User: How does an antibody grip a helical surface where lysine and arginine side chains sit beside small and greasy ones? The target is a CHAT domain-containing protein from Nostoc sphaeroides, possibly just one domain of it.

Target: MEGKQKQTDYMSKEYRNFKIALAIAQEIKDRQLEANALASLGSAYSSLEDYPKAIDYQEQSLAIALRVDSSVKTAEILTIYTFYQF

Starting antibody Fv: VH: QVQLQESGAEVMKPGASVKISCKATGYDFTSYFMEWVKQRPGHGLEWIGEIYPGDGSTYYNEKFKGKATFTADTSSNTAYMQLSSLTSEDSAVYYCARDYQGFDYWGQGTTLTVSS VL: DIELTQSPATLSVTPGDSVSLSCRASQSIDSELHWYQQKSHESPRLLIKYASTLESGIPSRFSGSGSGTDFTLSINSVETEDFGMYFCQQDHDYPFTFGGGTKLEIK

Here is the predicted structure of the unmutated complex.
């Protein structure tokens, strides 16, 4: 019980840090850092099995990544999108 | 200009519930944590918990679980804290604060008085 | 819960003196400690973030140092507007906690 609660608190603090990083990226207008922070949040919520939040964050990350790097492989993008939509 | 405007002072009876509001202006409400802090004379500052309005996630200090409930309305840029089953121990000034890298902007405080 | 112990509880000084305020954590909090000033009838104001980074708009006579468990807020040449309460706060672990405060008062 206590060990499980401590692990949950640690994971909550880690997710909090990704949200702080997201705010920093937005303020300094670093779109690559912003996309990375959003992807990290998506992965974190997927690990918590909160798939609505996970999908939302991954979609936000993808939208920014497509604007920042038009050379992003179509297969990689389609794999991420298909996995979360399927 | 970042501003946090809290609702006005409240005088309540024991056993009642109260909802304190914190309206945010001058920044993207969904992108920053909102913190809630209690201050009583002789008890210093106590952290109640936080809400991330961007996705509605919350974290509560164990001491305030069951006492405090956080919500956020992103259409009005307003955070809320509800305090239930009020007792005299709930008489305090309550602050909302934005957390970025430290609590960089604070509301003006809401004084709650709970008396028989 | 991480306890923050501030000392002294009260510090009486004359304007122009230089002072140091202590904050000690019950366990290591790395550098995740922030300092606030609260004047009478006002909300707290962030002074120092992450132990040593001066917040924008805060006079350079304020500085912070320390890491781990021992932290110090220094005020070089106290001015009359500096009197009031000073609090440290950690966000290393949940729940976030504040120190009990140091009152900086005239003479």
């Amino acid at each position: 019980m206590e060990g499980k609660q401590k692990q949950t608190d640690y994971m909550s603090k880690e997710y909090r840090n990704f949200k702080i990083a997201l705010a920093i990226a937005q303020e300094i207008k670093d779109r690559q850092l912003e996309a990375n922070a959003l992807a990290s949040l998506g992965s974190a919520y997927s690990s918590l099995e909160d798939y609505p939040k996970a999908i939302d964050y991954q979609e936000q990350s993808l939208a920014i990544a497509l604007r920042v790097d038009s050379s992003v492989k179509t297969a990689e993008i389609l794999t991420i999108y298909t996995f979360y939509q399927f | 200009q970042v501003q946090l405007q809290e609702s006005g002072a409240e005088v309540m009876k024991p056993g009642a519930s109260v909802k304190i509001s914190c309206k945010a202006t001058g920044y993207d409400f969904t992108s920053y944590f909102m913190e809630w802090v209690k201050q009583r004379p002789g008890h210093g500052l106590e952290w109640i918990g936080e809400i991330y309005p961007g996705d509605g996630s919350t974290y509560y200090n164990e001491k305030f679980k069951g006492k405090a409930t956080f919500t956020a309305d992103t259409s009005s840029n307003t955070a809320y804290m509800q305090l239930s089953s009020l007792t005299s121990e709930d008489s305090a000034v309550y602050y909302c604060a934005r957390d970025y890298q430290g609590f960089d902007y604070w509301g003006q405080g809401t004084t709650l008085t709970v008396s028989s | 819960d991480i306890e923050l112990t501030q000392s002294p509880a009260t510090l009486s000084v004359t304007p122009g003196d230089s002072v140091s305020l202590s904050c000690r954590a019950s366990q290591s909090i790395d550098s995740e400690l922030h300092w606030y000033q609260q004047k009478s009838h006002e909300s707290p104001r962030l002074l120092i973030k992450y132990a040593s980074t001066l917040e924008s708009g805060i006079p350079s006579r304020f500085s912070g140092s320390g890491s781990g468990t021992d932290f110090t807020l220094s005020i070089n040449s106290v001015e009359t507007e500096d009197f009031g309460m000073y609090f440290c706060q950690q966000d290393h672990d949940y729940p976030f906690t504040f120190g009990g405060g140091t009152k900086l008062e005239i003479k």

Advisor: It has to pair the charges while covering the nonpolar patches. In the starting model, heavy Glu35, Glu50 and Asp99 surround target Arg16, heavy Asp55 meets target Lys19, and heavy Tyr100 lies over target Ala23 and Ile24. All structures and binding effects here are computed, with nothing measured. Antibody residues are marked heavy or light and numbered sequentially along each chain. The reference is the best design so far.

User: How does heavy D55Q+Y59H bind compared with the reference?

Advisor: It is predicted to bind far more weakly. In CDR-H2, heavy Asp55 forms a salt bridge with target Lys19 and hydrogen bonds with target Tyr45 and Tyr57, while heavy Tyr59 bonds to target Asp9. The mutant cannot be placed reliably. Losing the charge is a plausible cause, though either edit could be responsible.

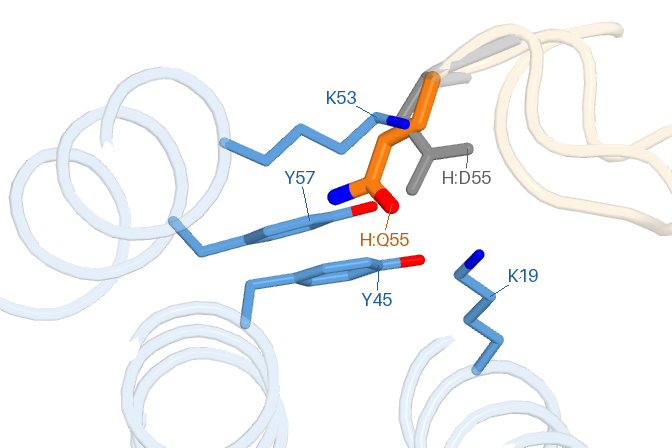
Heavy D55Q is overlaid on the earlier pose near target Lys19, Tyr45, Lys53 and Tyr57, with the old side chain gray, the new one orange and the target blue. The close-ups each come from a single predicted structure, whose polar contacts are dashed; a bond that most other predictions lack is treated as absent in the text.

User: Does heavy F33M+Y52E hold on as well as before?

Advisor: No, its predicted hold is much poorer. Heavy Phe33 in CDR-H1 rests against target Arg16, Lys19 and Ile20, and heavy Tyr52 in CDR-H2 against target Lys19. No dependable pose emerges without them. Their rings probably shelter the long hydrocarbon stems of those basic residues.

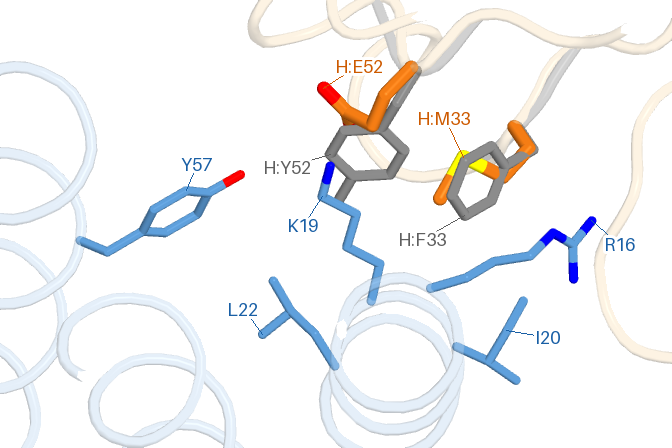
Heavy F33M+Y52E is overlaid on the earlier pose near target Arg16, Lys19 and Ile20.

User: After heavy D28T + light P95L, how well does it bind?

Advisor: Better than before, the model predicts, so this becomes the reference. Neither position, in CDR-H1 and CDR-L3 respectively, touches the target consistently before or after, and light Glu32 loses its salt bridge to target Lys13. The contacts don't explain the gain.

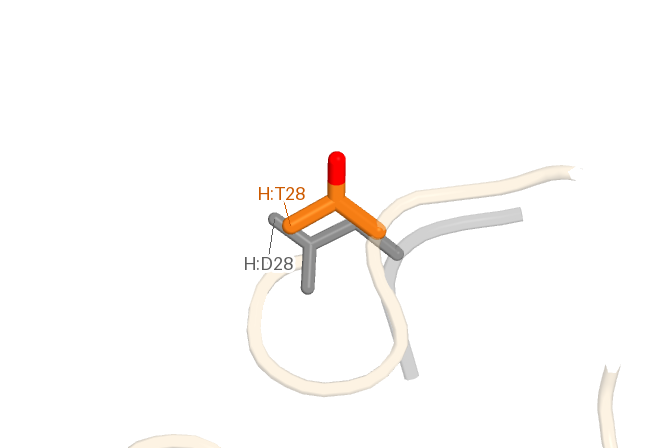
Heavy D28T is shown, with no target residue close enough to draw.

User: Is heavy E35D+Y100R worth pursuing?

Advisor: No, it is expected to bind worse. The shorter heavy Asp35 in CDR-H1 only grazes target Arg16, losing the salt bridge. In CDR-H3, heavy Arg100 pairs with target Glu27 but gives up tyrosine's contact with target Ala23 and Ile24. Either loss could outweigh the new ion pair.

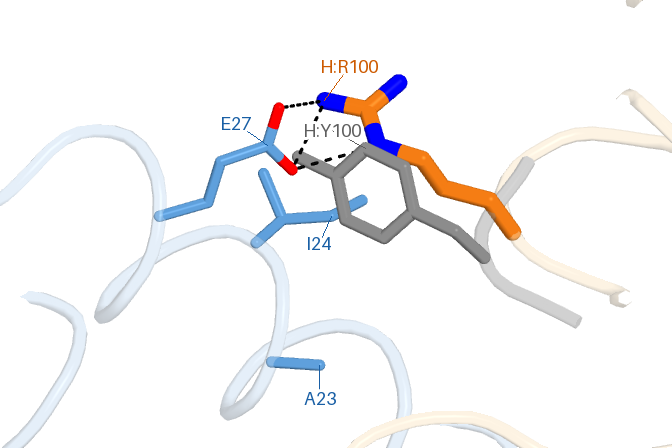
Heavy Y100R is shown beside target Ala23, Ile24 and Glu27.

User: How does light D91E compare with the reference?

Advisor: Its predicted binding is about the same, so the reference stays. This CDR-L3 residue keeps its backbone hydrogen bond to target Lys13 and adds a salt bridge to target Arg16. That arginine already has acidic partners, so another may add little.

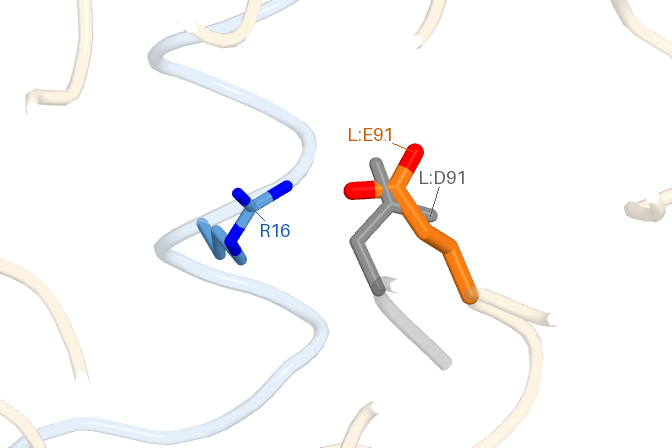
Light D91E is shown beside target Arg16.

User: Does heavy Y32D keep its hold on the target?

Advisor: No, it is modelled as holding far less well. In the reference, heavy Tyr32 in CDR-H1 lies against target Ala23 and Glu27 and hydrogen bonds to the latter. The mutant's placement is uncertain. Aspartate likely both uncovers the alanine and repels the glutamate.

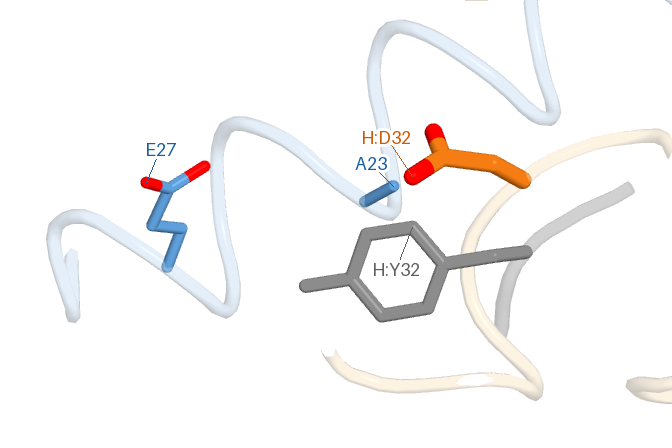
Heavy Y32D is shown beside target Ala23 and Glu27.

User: How is binding after heavy Y32F+D55T?

Advisor: Probably much worse, with no trustworthy pose in the prediction. Heavy Phe32 lacks the hydroxyl that can bond to target Glu27, and heavy Thr55 lacks the charge that pairs with target Lys19. Their effects can't be separated.

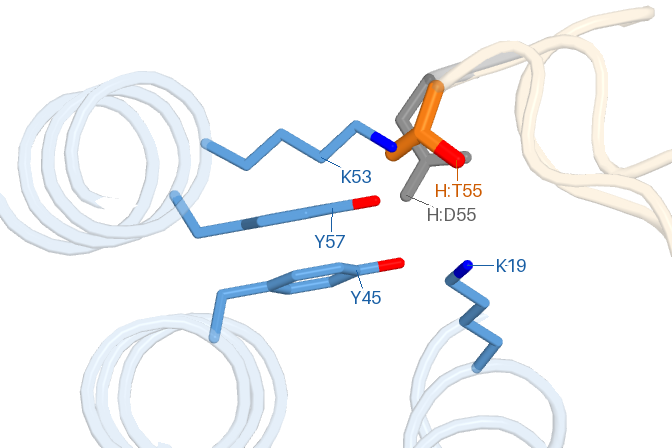
Heavy D55T is overlaid on the earlier pose near target Lys19, Tyr45, Lys53 and Tyr57.

User: Is heavy Y100R + light F96Y worth taking further?

Advisor: No, predicted binding is weaker. Heavy Arg100 again pairs with target Glu27, touching target Ile24 but leaving Ala23. Light Tyr96 in CDR-L3 stays against target Arg16 and adds a hydrogen bond. Meanwhile, heavy Ser31 and Asp55 lose hydrogen bonds to target Gln26 and Tyr57, respectively. Both arginine mutants fall behind, which casts suspicion on that edit without isolating it.

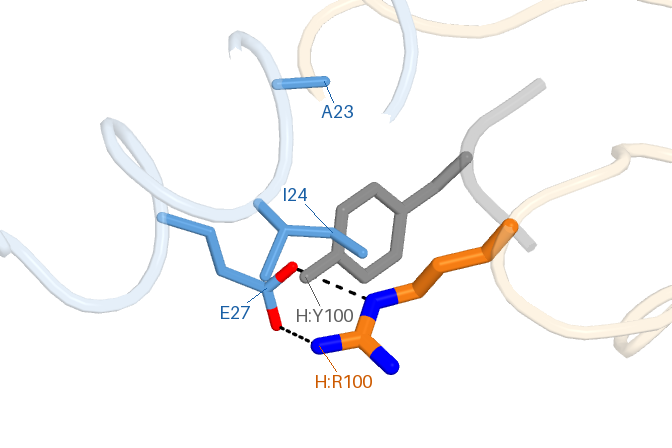
Heavy Y100R is shown with target Ala23, Ile24 and Glu27.

User: How does heavy D55Y bind relative to the reference?

Advisor: Far more weakly, by prediction, and its pose is unresolved. This lone edit shows that the position matters. A small carboxylate seems suited to the space among target Lys19, Tyr45, Lys53 and Tyr57, and neutral glutamine, threonine and tyrosine all lack its ion pair.

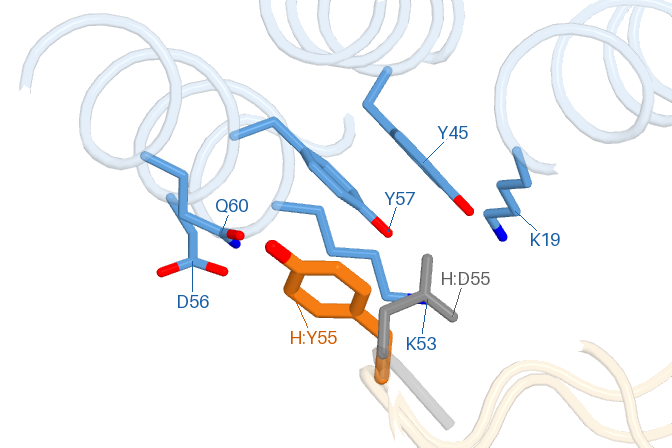
Heavy D55Y is overlaid on the earlier pose near target Lys19, Tyr45, Lys53 and Tyr57.

User: Does heavy Y100I hold on as well as the reference?

Advisor: Yes, it is predicted to hold even better, and becomes the reference. Tyrosine spans target Ala23, Ile24 and Glu27, whereas isoleucine settles against target Ile20 and Ala23. Heavy Tyr32 loses its contact with target Ala23 and its bond to Glu27, and heavy Phe33 leaves target Ile20. A compact aliphatic group apparently fits this nonpolar patch well enough to compensate.

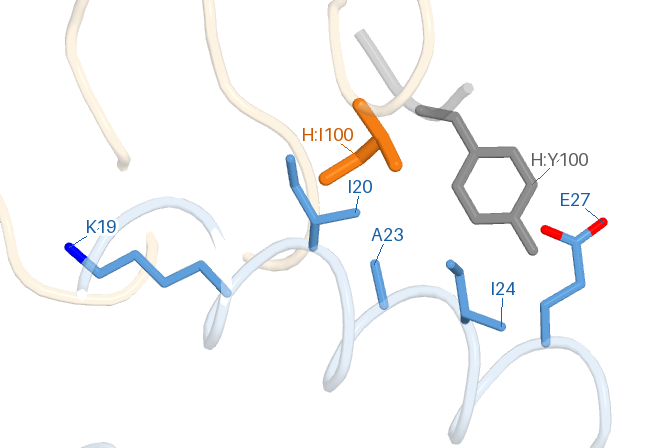
Heavy Y100I is shown among target Lys19, Ile20, Ala23, Ile24 and Glu27.

User: After heavy I100L + light D91N, how does it bind?

Advisor: Probably better, according to the model, and both edits carry forward. Heavy Leu100 still covers target Ile20 and Ala23, and light Asn91 keeps the backbone bond to target Lys13. Leucine's branching or the lost charge might help, but the unchanged contacts don't say which.

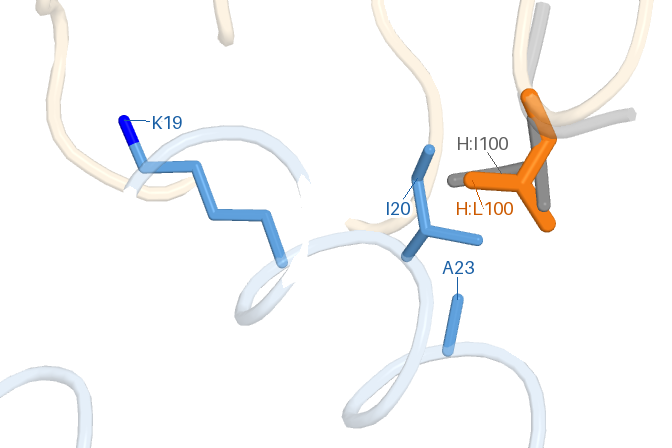
Heavy I100L is shown beside target Lys19, Ile20 and Ala23.

User: Is heavy Y59D+Q101I worth pursuing?

Advisor: No, computed binding is far worse. Heavy Tyr59 rests on target Ser12 in the reference, and aspartate hardly reaches it. Heavy Ile101 in CDR-H3 meets target Ile20 more fully than glutamine does, but heavy Glu50 and light Tyr94 no longer press against target Arg16. Placing an acid near target Asp9 may also cost something.

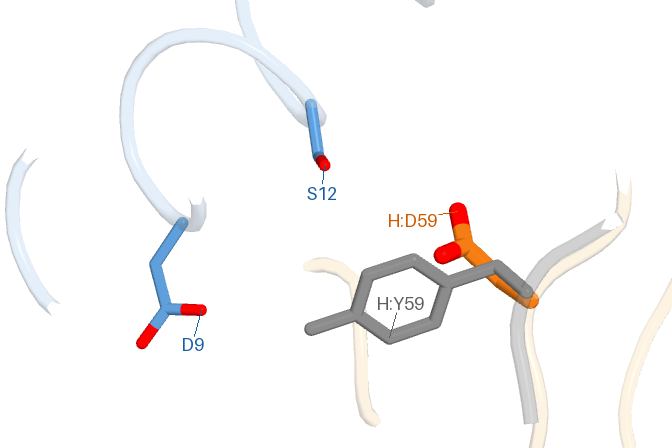
Heavy Y59D is shown beside target Asp9 and Ser12.

User: How does heavy F33V+D99Y compare?

Advisor: It is predicted to bind much more weakly, with no reliable placement. The edits remove the ring lying against target Arg16 and Lys19 and a CDR-H3 salt bridge to Arg16. Together they likely dismantle that arginine's pocket.

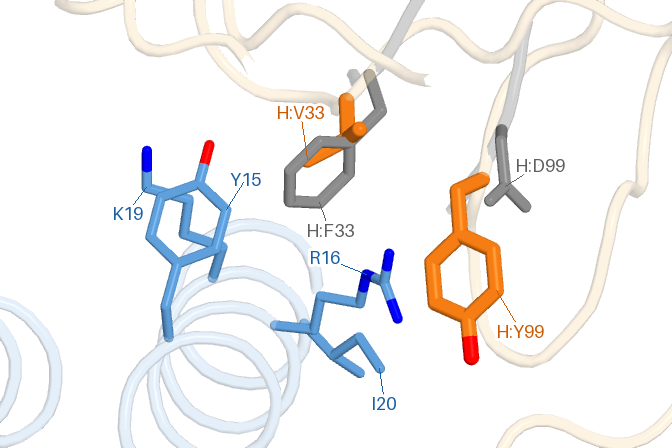
Heavy F33V+D99Y is shown near target Tyr15, Arg16, Lys19 and Ile20.

User: Does heavy F33I+Y59F hold on as well as before?

Advisor: No, its expected hold is weaker. Heavy Ile33 touches target Arg16 but not Lys19, and heavy Phe59 meets target Asp9 instead of Ser12. Heavy Tyr32 regains contacts, but heavy Asp55 loses its salt bridge and heavy Leu100 leaves its patch. The ring at heavy 33 may help position target Lys19, though no mutant changes it alone.

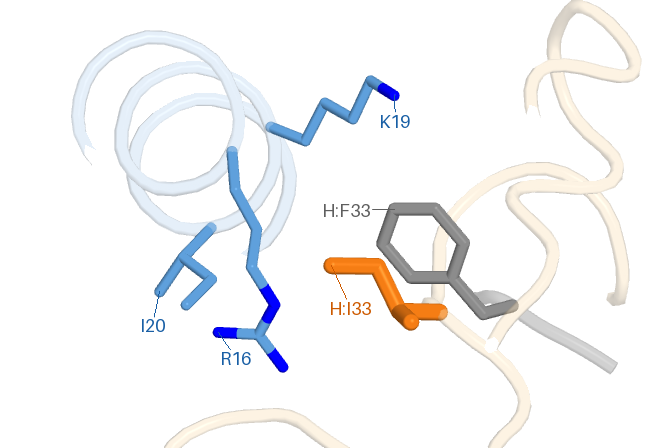
Heavy F33I is shown beside target Arg16, Lys19 and Ile20.

User: How well does it bind after heavy Y52W+L100F?

Advisor: Probably less well, the prediction says. Heavy Trp52 keeps target Lys19, reaches target Leu22 and bonds to target Tyr57. Heavy Phe100 sits on target Ala23, Ile24 and Glu27, as tyrosine does, abandoning Ile20. Heavy Ser31 and Tyr32 gain contacts while heavy Glu50 loses its close fit against target Arg16. The result is consistent with an aliphatic preference at heavy 100, but tryptophan could share the blame.

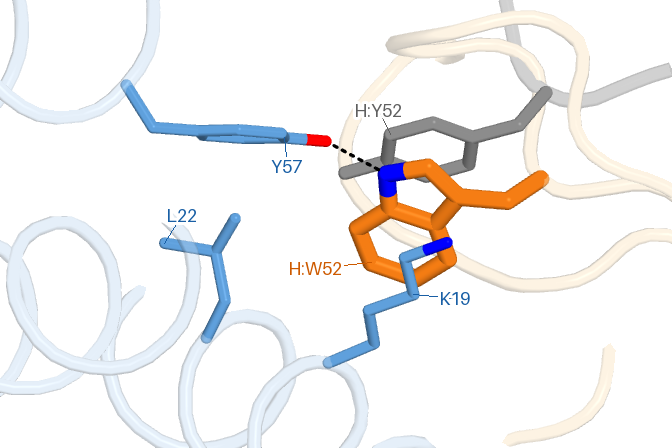
Heavy Y52W is shown beside target Lys19, Leu22 and Tyr57.

User: Which design is best overall?

Advisor: The one carrying heavy D28T+Y100L and light D91N+P95L. It is predicted to bind far better than the start, with a confidently modelled interface.

Its sequence: VH: QVQLQESGAEVMKPGASVKISCKATGYTFTSYFMEWVKQRPGHGLEWIGEIYPGDGSTYYNEKFKGKATFTADTSSNTAYMQLSSLTSEDSAVYYCARDLQGFDYWGQGTTLTVSS VL: DIELTQSPATLSVTPGDSVSLSCRASQSIDSELHWYQQKSHESPRLLIKYASTLESGIPSRFSGSGSGTDFTLSINSVETEDFGMYFCQQNHDYLFTFGGGTKLEIK

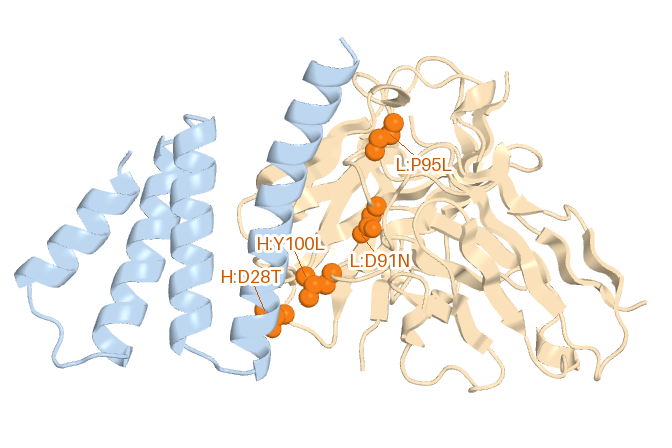
The whole final complex shows the target in pale blue, the binder in pale orange and the side chains that differ from the start as orange spheres.

User: What does this target want from a binder?

Advisor: The predictions favor acids at heavy 35, 50 and 99 around target Arg16, and aspartate at heavy 55 for target Lys19, Tyr45 and Tyr57. They favor keeping the rings at heavy 33, 52 and 59 and light 94 and 96, although the evidence there comes from paired edits or contacts alone. Heavy 100 does best with leucine or isoleucine against target Ile20 and Ala23. Light 91 and 92 hold target Lys13 through backbone bonds, and light 91 needs no charge.

They argue against neutralizing heavy 55, putting aspartate at heavy 32, and probably against arginine or a ring at heavy 100. Extra salt bridges bring no predicted gain in these mutants, so fitting the nonpolar patch while preserving the ion pairs to target Arg16 and Lys19 looks the better course.